Engineer: How does a nanobody grip a site that mixes greasy side chains, exposed backbone and a lysine's charge? The target is a baseplate protein J-like domain-containing protein from a marine sediment metagenome.

Target: MADRRAFMAYDIENQIADTEGKTAGKIYEKIIDITSAEIKLLVTAPKLLVDAPGTKKVLEFVSAVLYIDYNSTTYDTNTSLTVQTVTGNTALSGAVTGTNFLHKTADAYTVMAPLGTAAGVVTDVNDGLELVAIGIPATGNSPMKIKIAYRIHDFN

Starting nanobody: EVQLLESGGGEVQPGGSLRLSCAASGFTIEGANMSWYRQAPGKQREWVSTILRDGELVYAESVKGRFTISRDNAKNTLYLQMSSLRAEDTAVYYCAAAQDNPDLKIALLYWGQGTLVTVKP

Predicted starting complex, target first:
Amino acid sequence: MADRRAFMAYDIENQIADTEGKTAGKIYEKIIDITSAEIKLLVTAPKLLVDAPGTKKVLEFVSAVLYIDYNSTTYDTNTSLTVQTVTGNTALSGAVTGTNFLHKTADAYTVMAPLGTAAGVVTDVNDGLELVAIGIPATGNSPMKIKIAYRIHDFN
Amino acid sequence: EVQLLESGGGEVQPGGSLRLSCAASGFTIEGANMSWYRQAPGKQREWVSTILRDGELVYAESVKGRFTISRDNAKNTLYLQMSSLRAEDTAVYYCAAAQDNPDLKIALLYWGQGTLVTVKP
Repeated sequence: MADRRAFMAYDIENQIADTEGKTAGKIYEKIIDITSAEIKLLVTAPKLLVDAPGTKKVLEFVSAVLYIDYNSTTYDTNTSLTVQTVTGNTALSGAVTGTNFLHKTADAYTVMAPLGTAAGVVTDVNDGLELVAIGIPATGNSPMKIKIAYRIHDFN
Repeated sequence: EVQLLESGGGEVQPGGSLRLSCAASGFTIEGANMSWYRQAPGKQREWVSTILRDGELVYAESVKGRFTISRDNAKNTLYLQMSSLRAEDTAVYYCAAAQDNPDLKIALLYWGQGTLVTVKP
């Protein structure tokens, strides 16, 4: 007996032709390129990742994969990164510490997981997602990419 | 006590120029990310430009080639030279400082009160 929920999960690519209502639960992905100068700005000018989805909609942060394209000089250790809401400045991801990412001295990948099971992975209504640093990355010159996975929810 | 005091705002014609200043006290600007932001009526505050603590200059795309950020470390003062001004540059302009706090292992953000720039249509 086929479980309809399991069938829907395996048939994601075949659901593309039906974009109304039946895309509920679809995971969207974006890749954002972030320059070394932008990395150094993240505390003062967070980087927009996903625009607010419109009235009566919320975003769910699912996960992200961060890629550092090492150049020649690493960033300092005060460089933890999180994904937060644009307007509310609410953290939705766990922190990626500098030791695990920006402080690397070679090309590296790391996963950015959602913050917890209930409290911090969905935005307020019509709010976006952005990347922020909690310290000021300095001296480094490596660019990065972030591949962010998210869902859009509309309860009306 | 950290204070940031903006000045130099005013009314200009399109295509005109204006120079904003931000006098800082209570800290040394050389070691901080020093920024300009602006907020037009009914809009969210928008980042304009930063001089990073390592001296690198960064600009929002909307102002590249028209605005120049600089600082005078001896006067502890940040500047924004604005040229080729347009109506969409009308906003309250804010000076901001981001400074690491090693005890808290975070950056602290300080804001000035703003200076109004009006570009007449």

Analyst: It has to combine nonpolar packing with well-placed polar partners. All structures and outcomes here are computed predictions, untested by experiment. Numbering is sequential along each chain, not by an antibody scheme.

Engineer: Binder Arg53 in CDR2 forms a salt bridge with target Asp76 and rests on target Ile136, which CDR3's Gln99 grazes. True or false: R53L+Q99M is predicted to bind less tightly than the start.

Analyst: False; it is predicted to bind more tightly and becomes the reference, which further variants build on and are compared with. The salt bridge goes, both new residues skim target Ile136, and Leu53 also brushes target Ala138. Leucine may suit this nonpolar patch, but neither substitution can be credited alone.

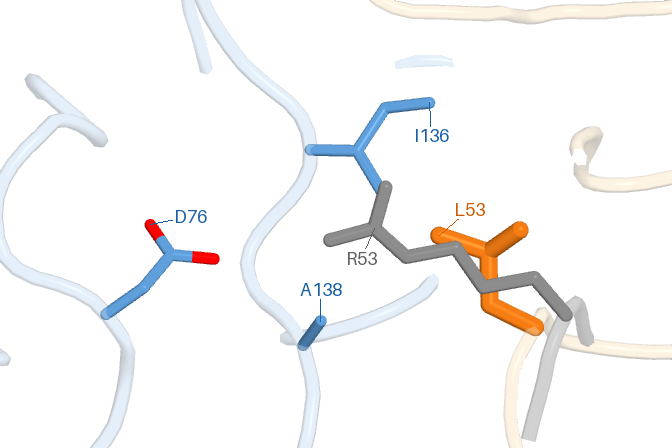
R53L beside target Asp76, Ile136 and Ala138, with the old side chain gray, the new one orange and target residues blue. Throughout, dashed lines are the polar contacts of just the one model drawn; the discussion ignores those that don't recur across predictions.

Engineer: CDR3's Asp100 lies against target Ile136 and hydrogen-bonds to its backbone. Does D100N strengthen or weaken the complex?

Analyst: Neither, in the prediction, so the reference stays. Asn100 keeps both contacts. Gains elsewhere, including binder Tyr37 bonding to target Thr44, may offset binder Glu56 losing its salt bridge to target Lys40.

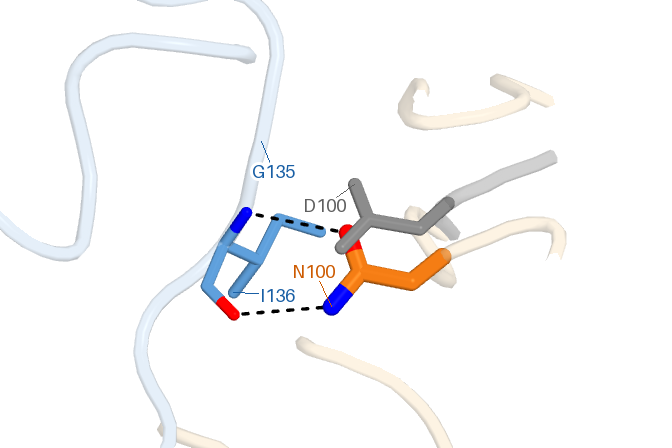
D100N beside target Gly135 and Ile136.

Engineer: CDR3's Ile106 leans on target Ile134. What's the binding verdict on I106R?

Analyst: Favorable: stronger predicted binding, making this the reference. Arg106 only grazes that isoleucine, while binder Leu53 settles against target Ala138. The contacts don't clearly explain the gain.

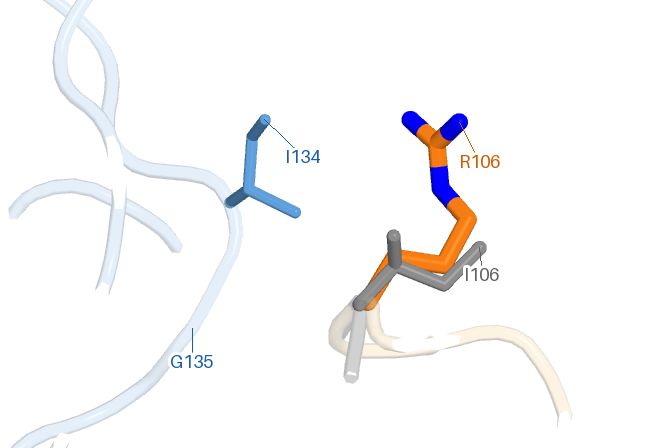
I106R beside target Ile134 and Gly135.

Engineer: Next door, binder Lys105 brushes target Ile134. Is K105P an upgrade or a downgrade?

Analyst: A large predicted downgrade. Pro105 skims target Asn78 and Ile134, and binder Asp100 loses its packing against target Ile136. Proline restricts the backbone and may distort CDR3.

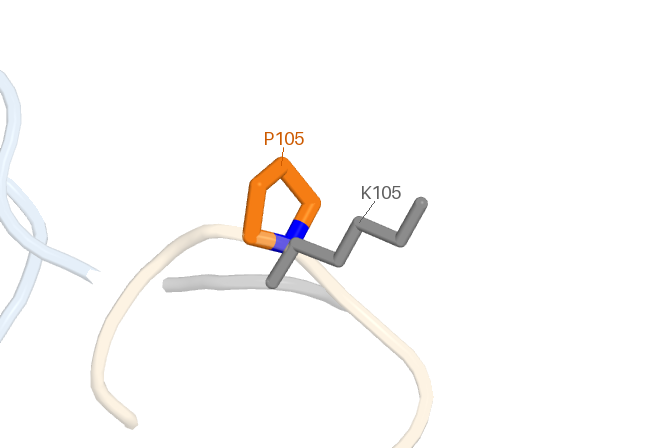
K105P, with no target residue close enough to draw.

Engineer: In CDR2, Thr50 meets target Leu41, and Leu53 meets target Ile136 and Ala138. Is binding preserved in T50Y+L53Q?

Analyst: No, predicted binding is greatly reduced, and the nanobody has no reliable placement. Tyrosine may crowd the target helix, or glutamine may suit the nonpolar patch poorly; their effects can't be separated.

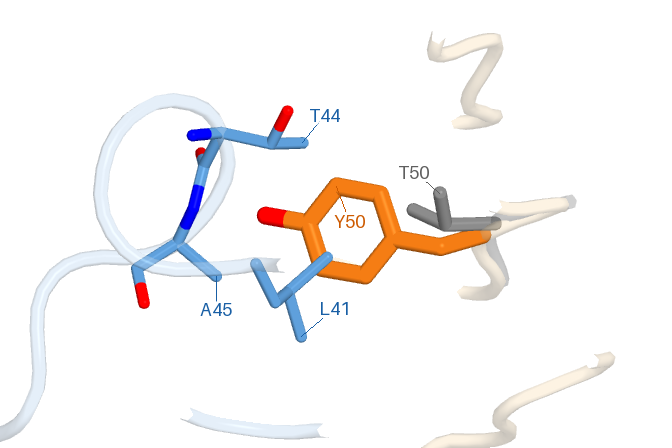
T50Y, with the variant overlaid on the reference pose, near target Leu41, Thr44 and Ala45.

Engineer: CDR3's Ala98 lightly contacts target Val43, Thr44 and Ile136. Binder Asp100 rests on target Gly135 and Ile136, bonding to the latter's backbone. How does A98G+D100G look for binding?

Analyst: Poor; modelled binding deteriorates sharply, leaving the arrangement uncertain. The glycines remove side chains and probably loosen the loop, though either could be responsible.

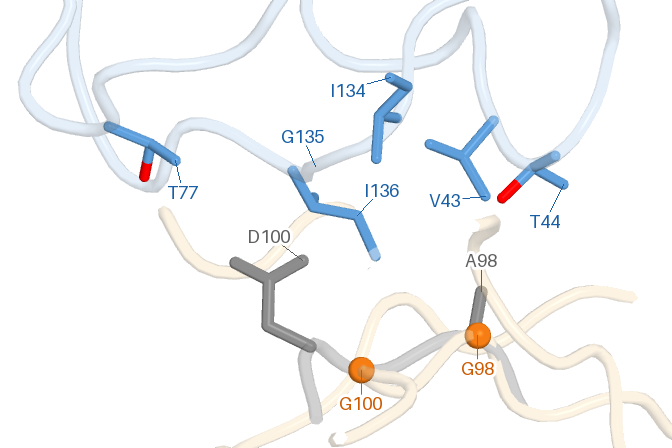
A98G+D100G overlaid on the reference pose, near target Val43, Thr44, Thr77, Ile134, Gly135 and Ile136.

Engineer: The reference still has Asp100 making those contacts. True or false: D100N, now alongside binder Arg106, is expected to bind less tightly.

Analyst: False; predicted binding is tighter, and this becomes the reference. Asn100 keeps the bond and packing with target Ile136. Binder Asn33 gains a hydrogen bond to target Thr44 and packing against target Ile136, while Arg106 closes on target Ile134. The same substitution is neutral without Arg106, so its value apparently depends on the surrounding loop.

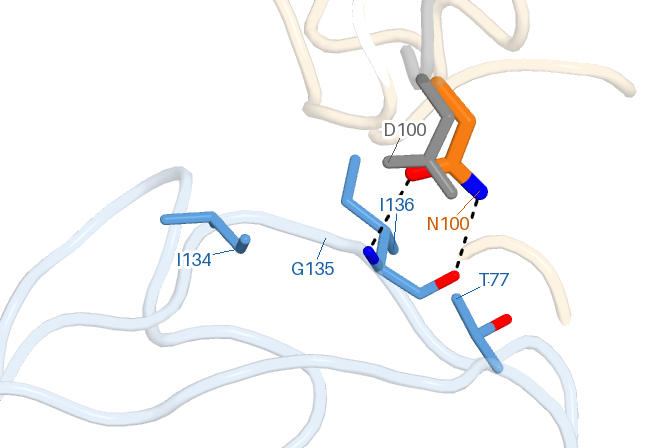
D100N beside target Thr77, Ile134, Gly135 and Ile136.

Engineer: CDR2's Leu52 covers Ala37, Lys40 and Leu41 on the target helix. Does L52T strengthen or weaken the complex?

Analyst: It greatly weakens the predicted complex. Thr52 hardly reaches target Lys40 and Leu41, and binder Asn33 loses its bond to target Thr44. Threonine is probably too short and polar for this surface.

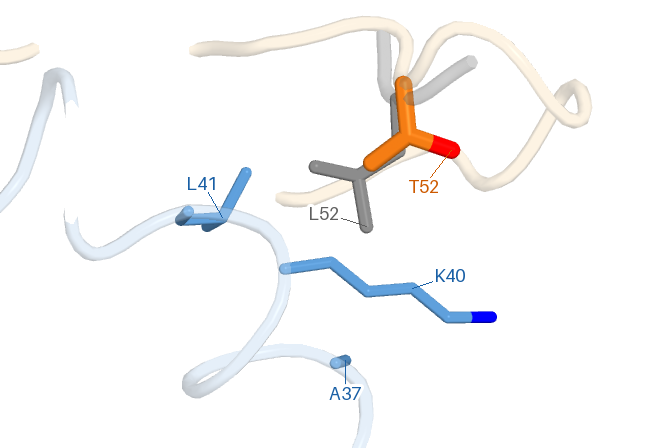
L52T beside target Ala37, Lys40 and Leu41.

Engineer: CDR1's Asn33 bonds to the target's Lys40 backbone and Thr44, and touches its Ile136. What's the verdict on N33L?

Analyst: Unfavorable: weaker predicted binding. Leu33 sits against target Thr44 and Ile136, but its side chain cannot hydrogen-bond, which likely explains the cost. Binder Glu56 also loses its salt bridge.

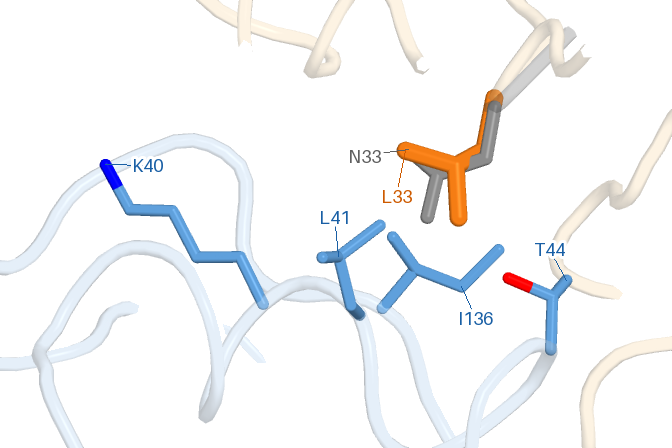
N33L beside target Lys40, Leu41, Thr44 and Ile136.

Engineer: Binder Asn100 holds target Ile136 through packing and a bond to its backbone. Is N100L an upgrade or a downgrade?

Analyst: A steep computed downgrade, with no dependable bound structure. Leucine is similar in size, so the missing polar group is the likely cause.

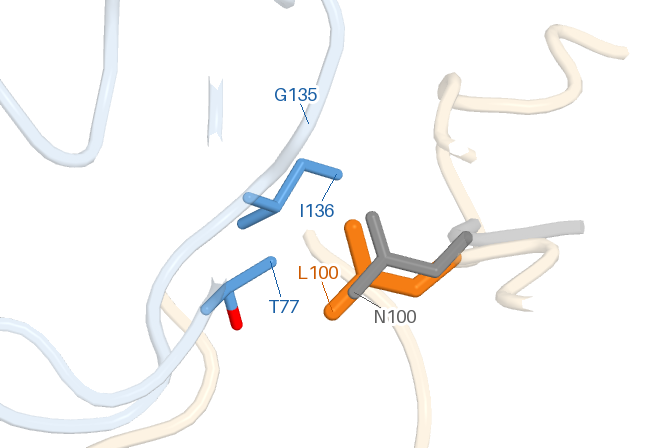
N100L overlaid on the reference pose, near target Thr77, Gly135 and Ile136.

Engineer: K105E reverses the charge of binder Lys105, which just reaches target Ile134. Is binding preserved?

Analyst: Yes, predicted binding is essentially preserved, and the reference stands. Glu105 makes the same glancing contact, suggesting that charge matters little here.

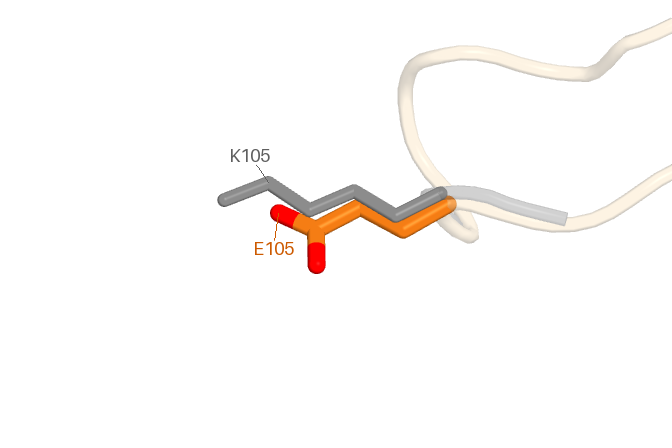
K105E, with no target residue near enough to show.

Engineer: Binder Leu53 lies on target Ile136 and Ala138. How does L53F look?

Analyst: Poor; predicted binding falls steeply. Phe53 keeps both partners, but binder Asn33 loses its bond to target Thr44, and binder Glu56 its salt bridge. The ring may push neighboring contacts out of alignment.

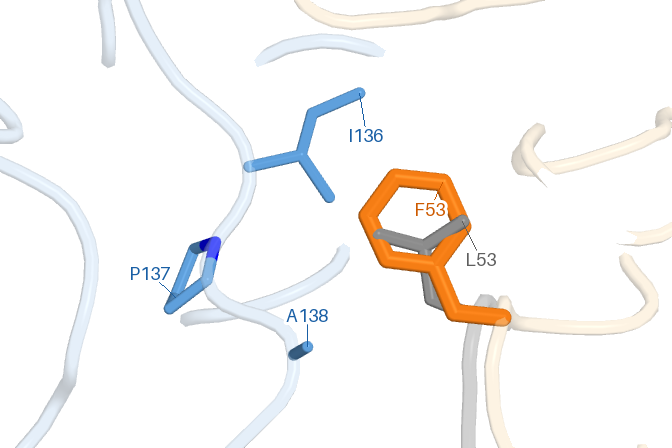
L53F beside target Ile136, Pro137 and Ala138.

Engineer: Beside that leucine, binder Asp54 pairs with the charge of target Lys40. True or false: L53Y+D54Q is predicted to bind less tightly than the reference.

Analyst: True, far less tightly in the prediction. Both new residues contact target Ala138, and Gln54 bonds to its backbone. However, position 54's salt bridge and position 53's packing against target Ile136 disappear, as does binder Asn33's bond to target Thr44. Bulk, lost charge or both could be responsible.

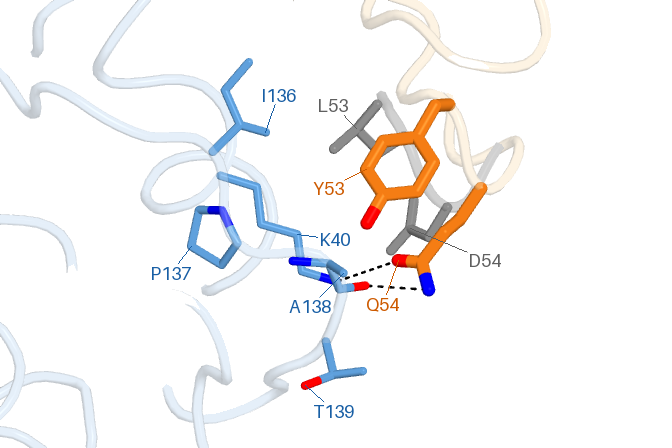
L53Y+D54Q beside target Lys40, Ile136, Pro137, Ala138 and Thr139.

Engineer: CDR3's Leu109 grazes target Val43. Does L109I strengthen or weaken the complex?

Analyst: Neither, as modelled, so it isn't kept. Ile109 fits more closely against that valine, while binder Glu56 loses its salt bridge, perhaps an even trade.

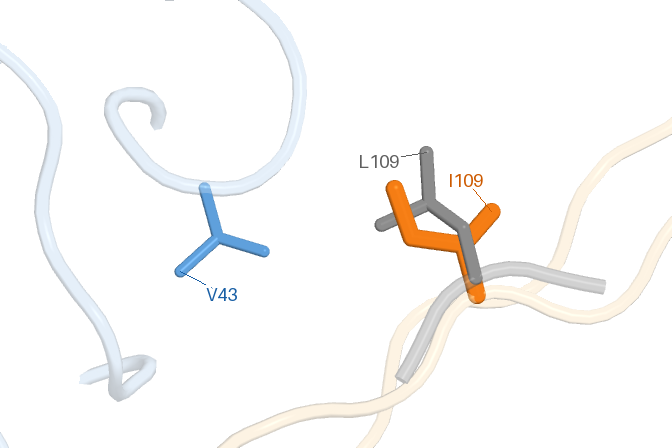
L109I beside target Val43.

Engineer: Back at binder Asn33, which links target Lys40, Thr44 and Ile136, what's the verdict on N33Y?

Analyst: Unfavorable: much weaker predicted binding, without a trustworthy placement. Like leucine, tyrosine probably cannot reproduce asparagine's bonds, and its bulk may add crowding.

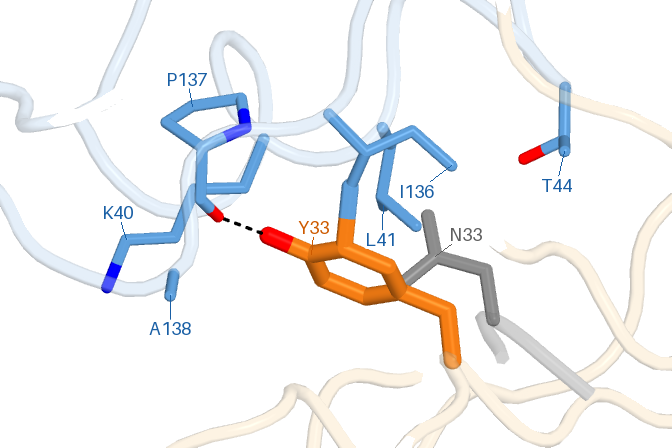
N33Y overlaid on the reference pose, near target Lys40, Leu41, Thr44, Ile136, Pro137 and Ala138.

Engineer: Binder Thr50 rests against target Leu41. Is T50G an upgrade or a downgrade?

Analyst: A predicted downgrade. Gly50 makes no lasting target contact, and binder Asn33 loses its bond to target Thr44. Removing the side chain likely leaves a gap.

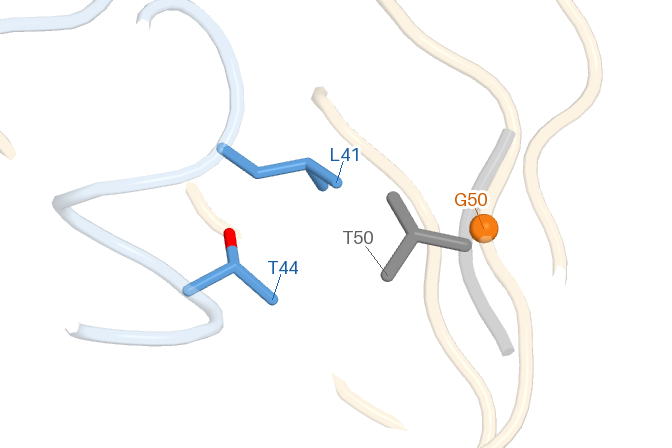
T50G beside target Leu41 and Thr44.

Engineer: N100F puts a ring where binder Asn100 bonds to the target's Ile136 backbone. Is binding preserved?

Analyst: No, expected binding drops severely, and no convincing complex emerges. As with leucine, losing the hydrogen bond is a plausible cause.

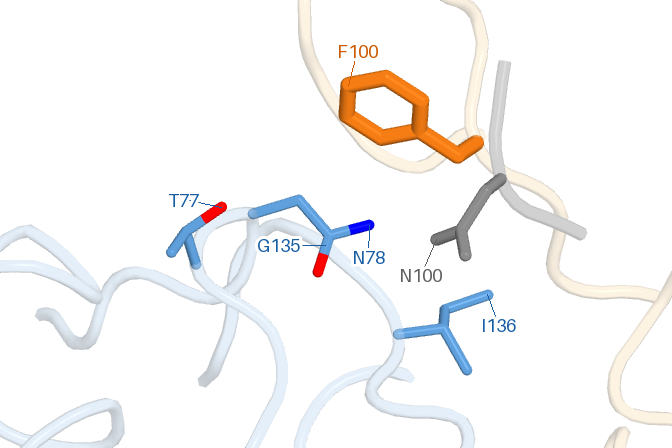
N100F overlaid on the reference pose, near target Thr77, Asn78, Gly135 and Ile136.

Engineer: Which design comes out best?

Analyst: The one carrying R53L+Q99M+D100N+I106R, predicted to bind far better than the start.

Final nanobody: EVQLLESGGGEVQPGGSLRLSCAASGFTIEGANMSWYRQAPGKQREWVSTILLDGELVYAESVKGRFTISRDNAKNTLYLQMSSLRAEDTAVYYCAAAMNNPDLKRALLYWGQGTLVTVKP

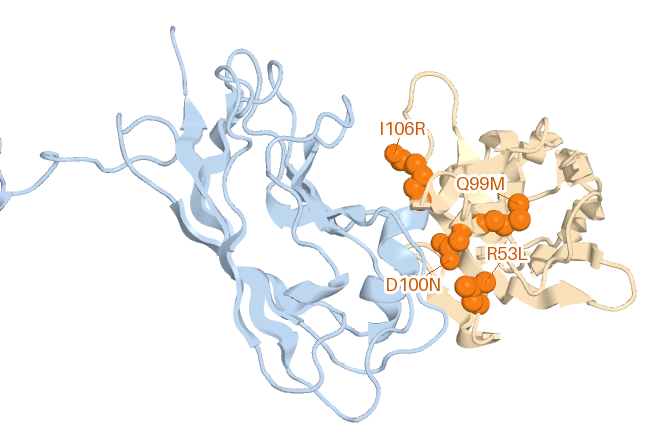
The whole final complex, with the target pale blue, the binder pale orange and side chains differing from the start as orange spheres.

Engineer: What does this target want from a binder?

Analyst: The predictions favor compact hydrogen-bonding side chains at binder positions 33 and 100. Asn33 reaches the target's Lys40 backbone and Thr44, and Asn100 reaches its Ile136 backbone, outdoing aspartate once the favorable Arg106 is present.

They also favor moderately sized packing residues in CDR2: Thr50 and Leu52 against the target helix, and Leu53 against target Ile136 and Ala138. Binder Asp54 and Glu56 supply negative charge for target Lys40. Framework Tyr37 and Trp47 contact the target around Leu41 to Ala45, and binder Ala107 pairs backbones with target Ile134, though no variant tests those positions.

Binder position 105 tolerates charge reversal, and 109 accepts isoleucine. The predictions argue against proline at 105, aromatic rings at 33, 53 or 100, leucine at 33 or 100, shrinking 50 or 52, and paired glycines at 98 and 100.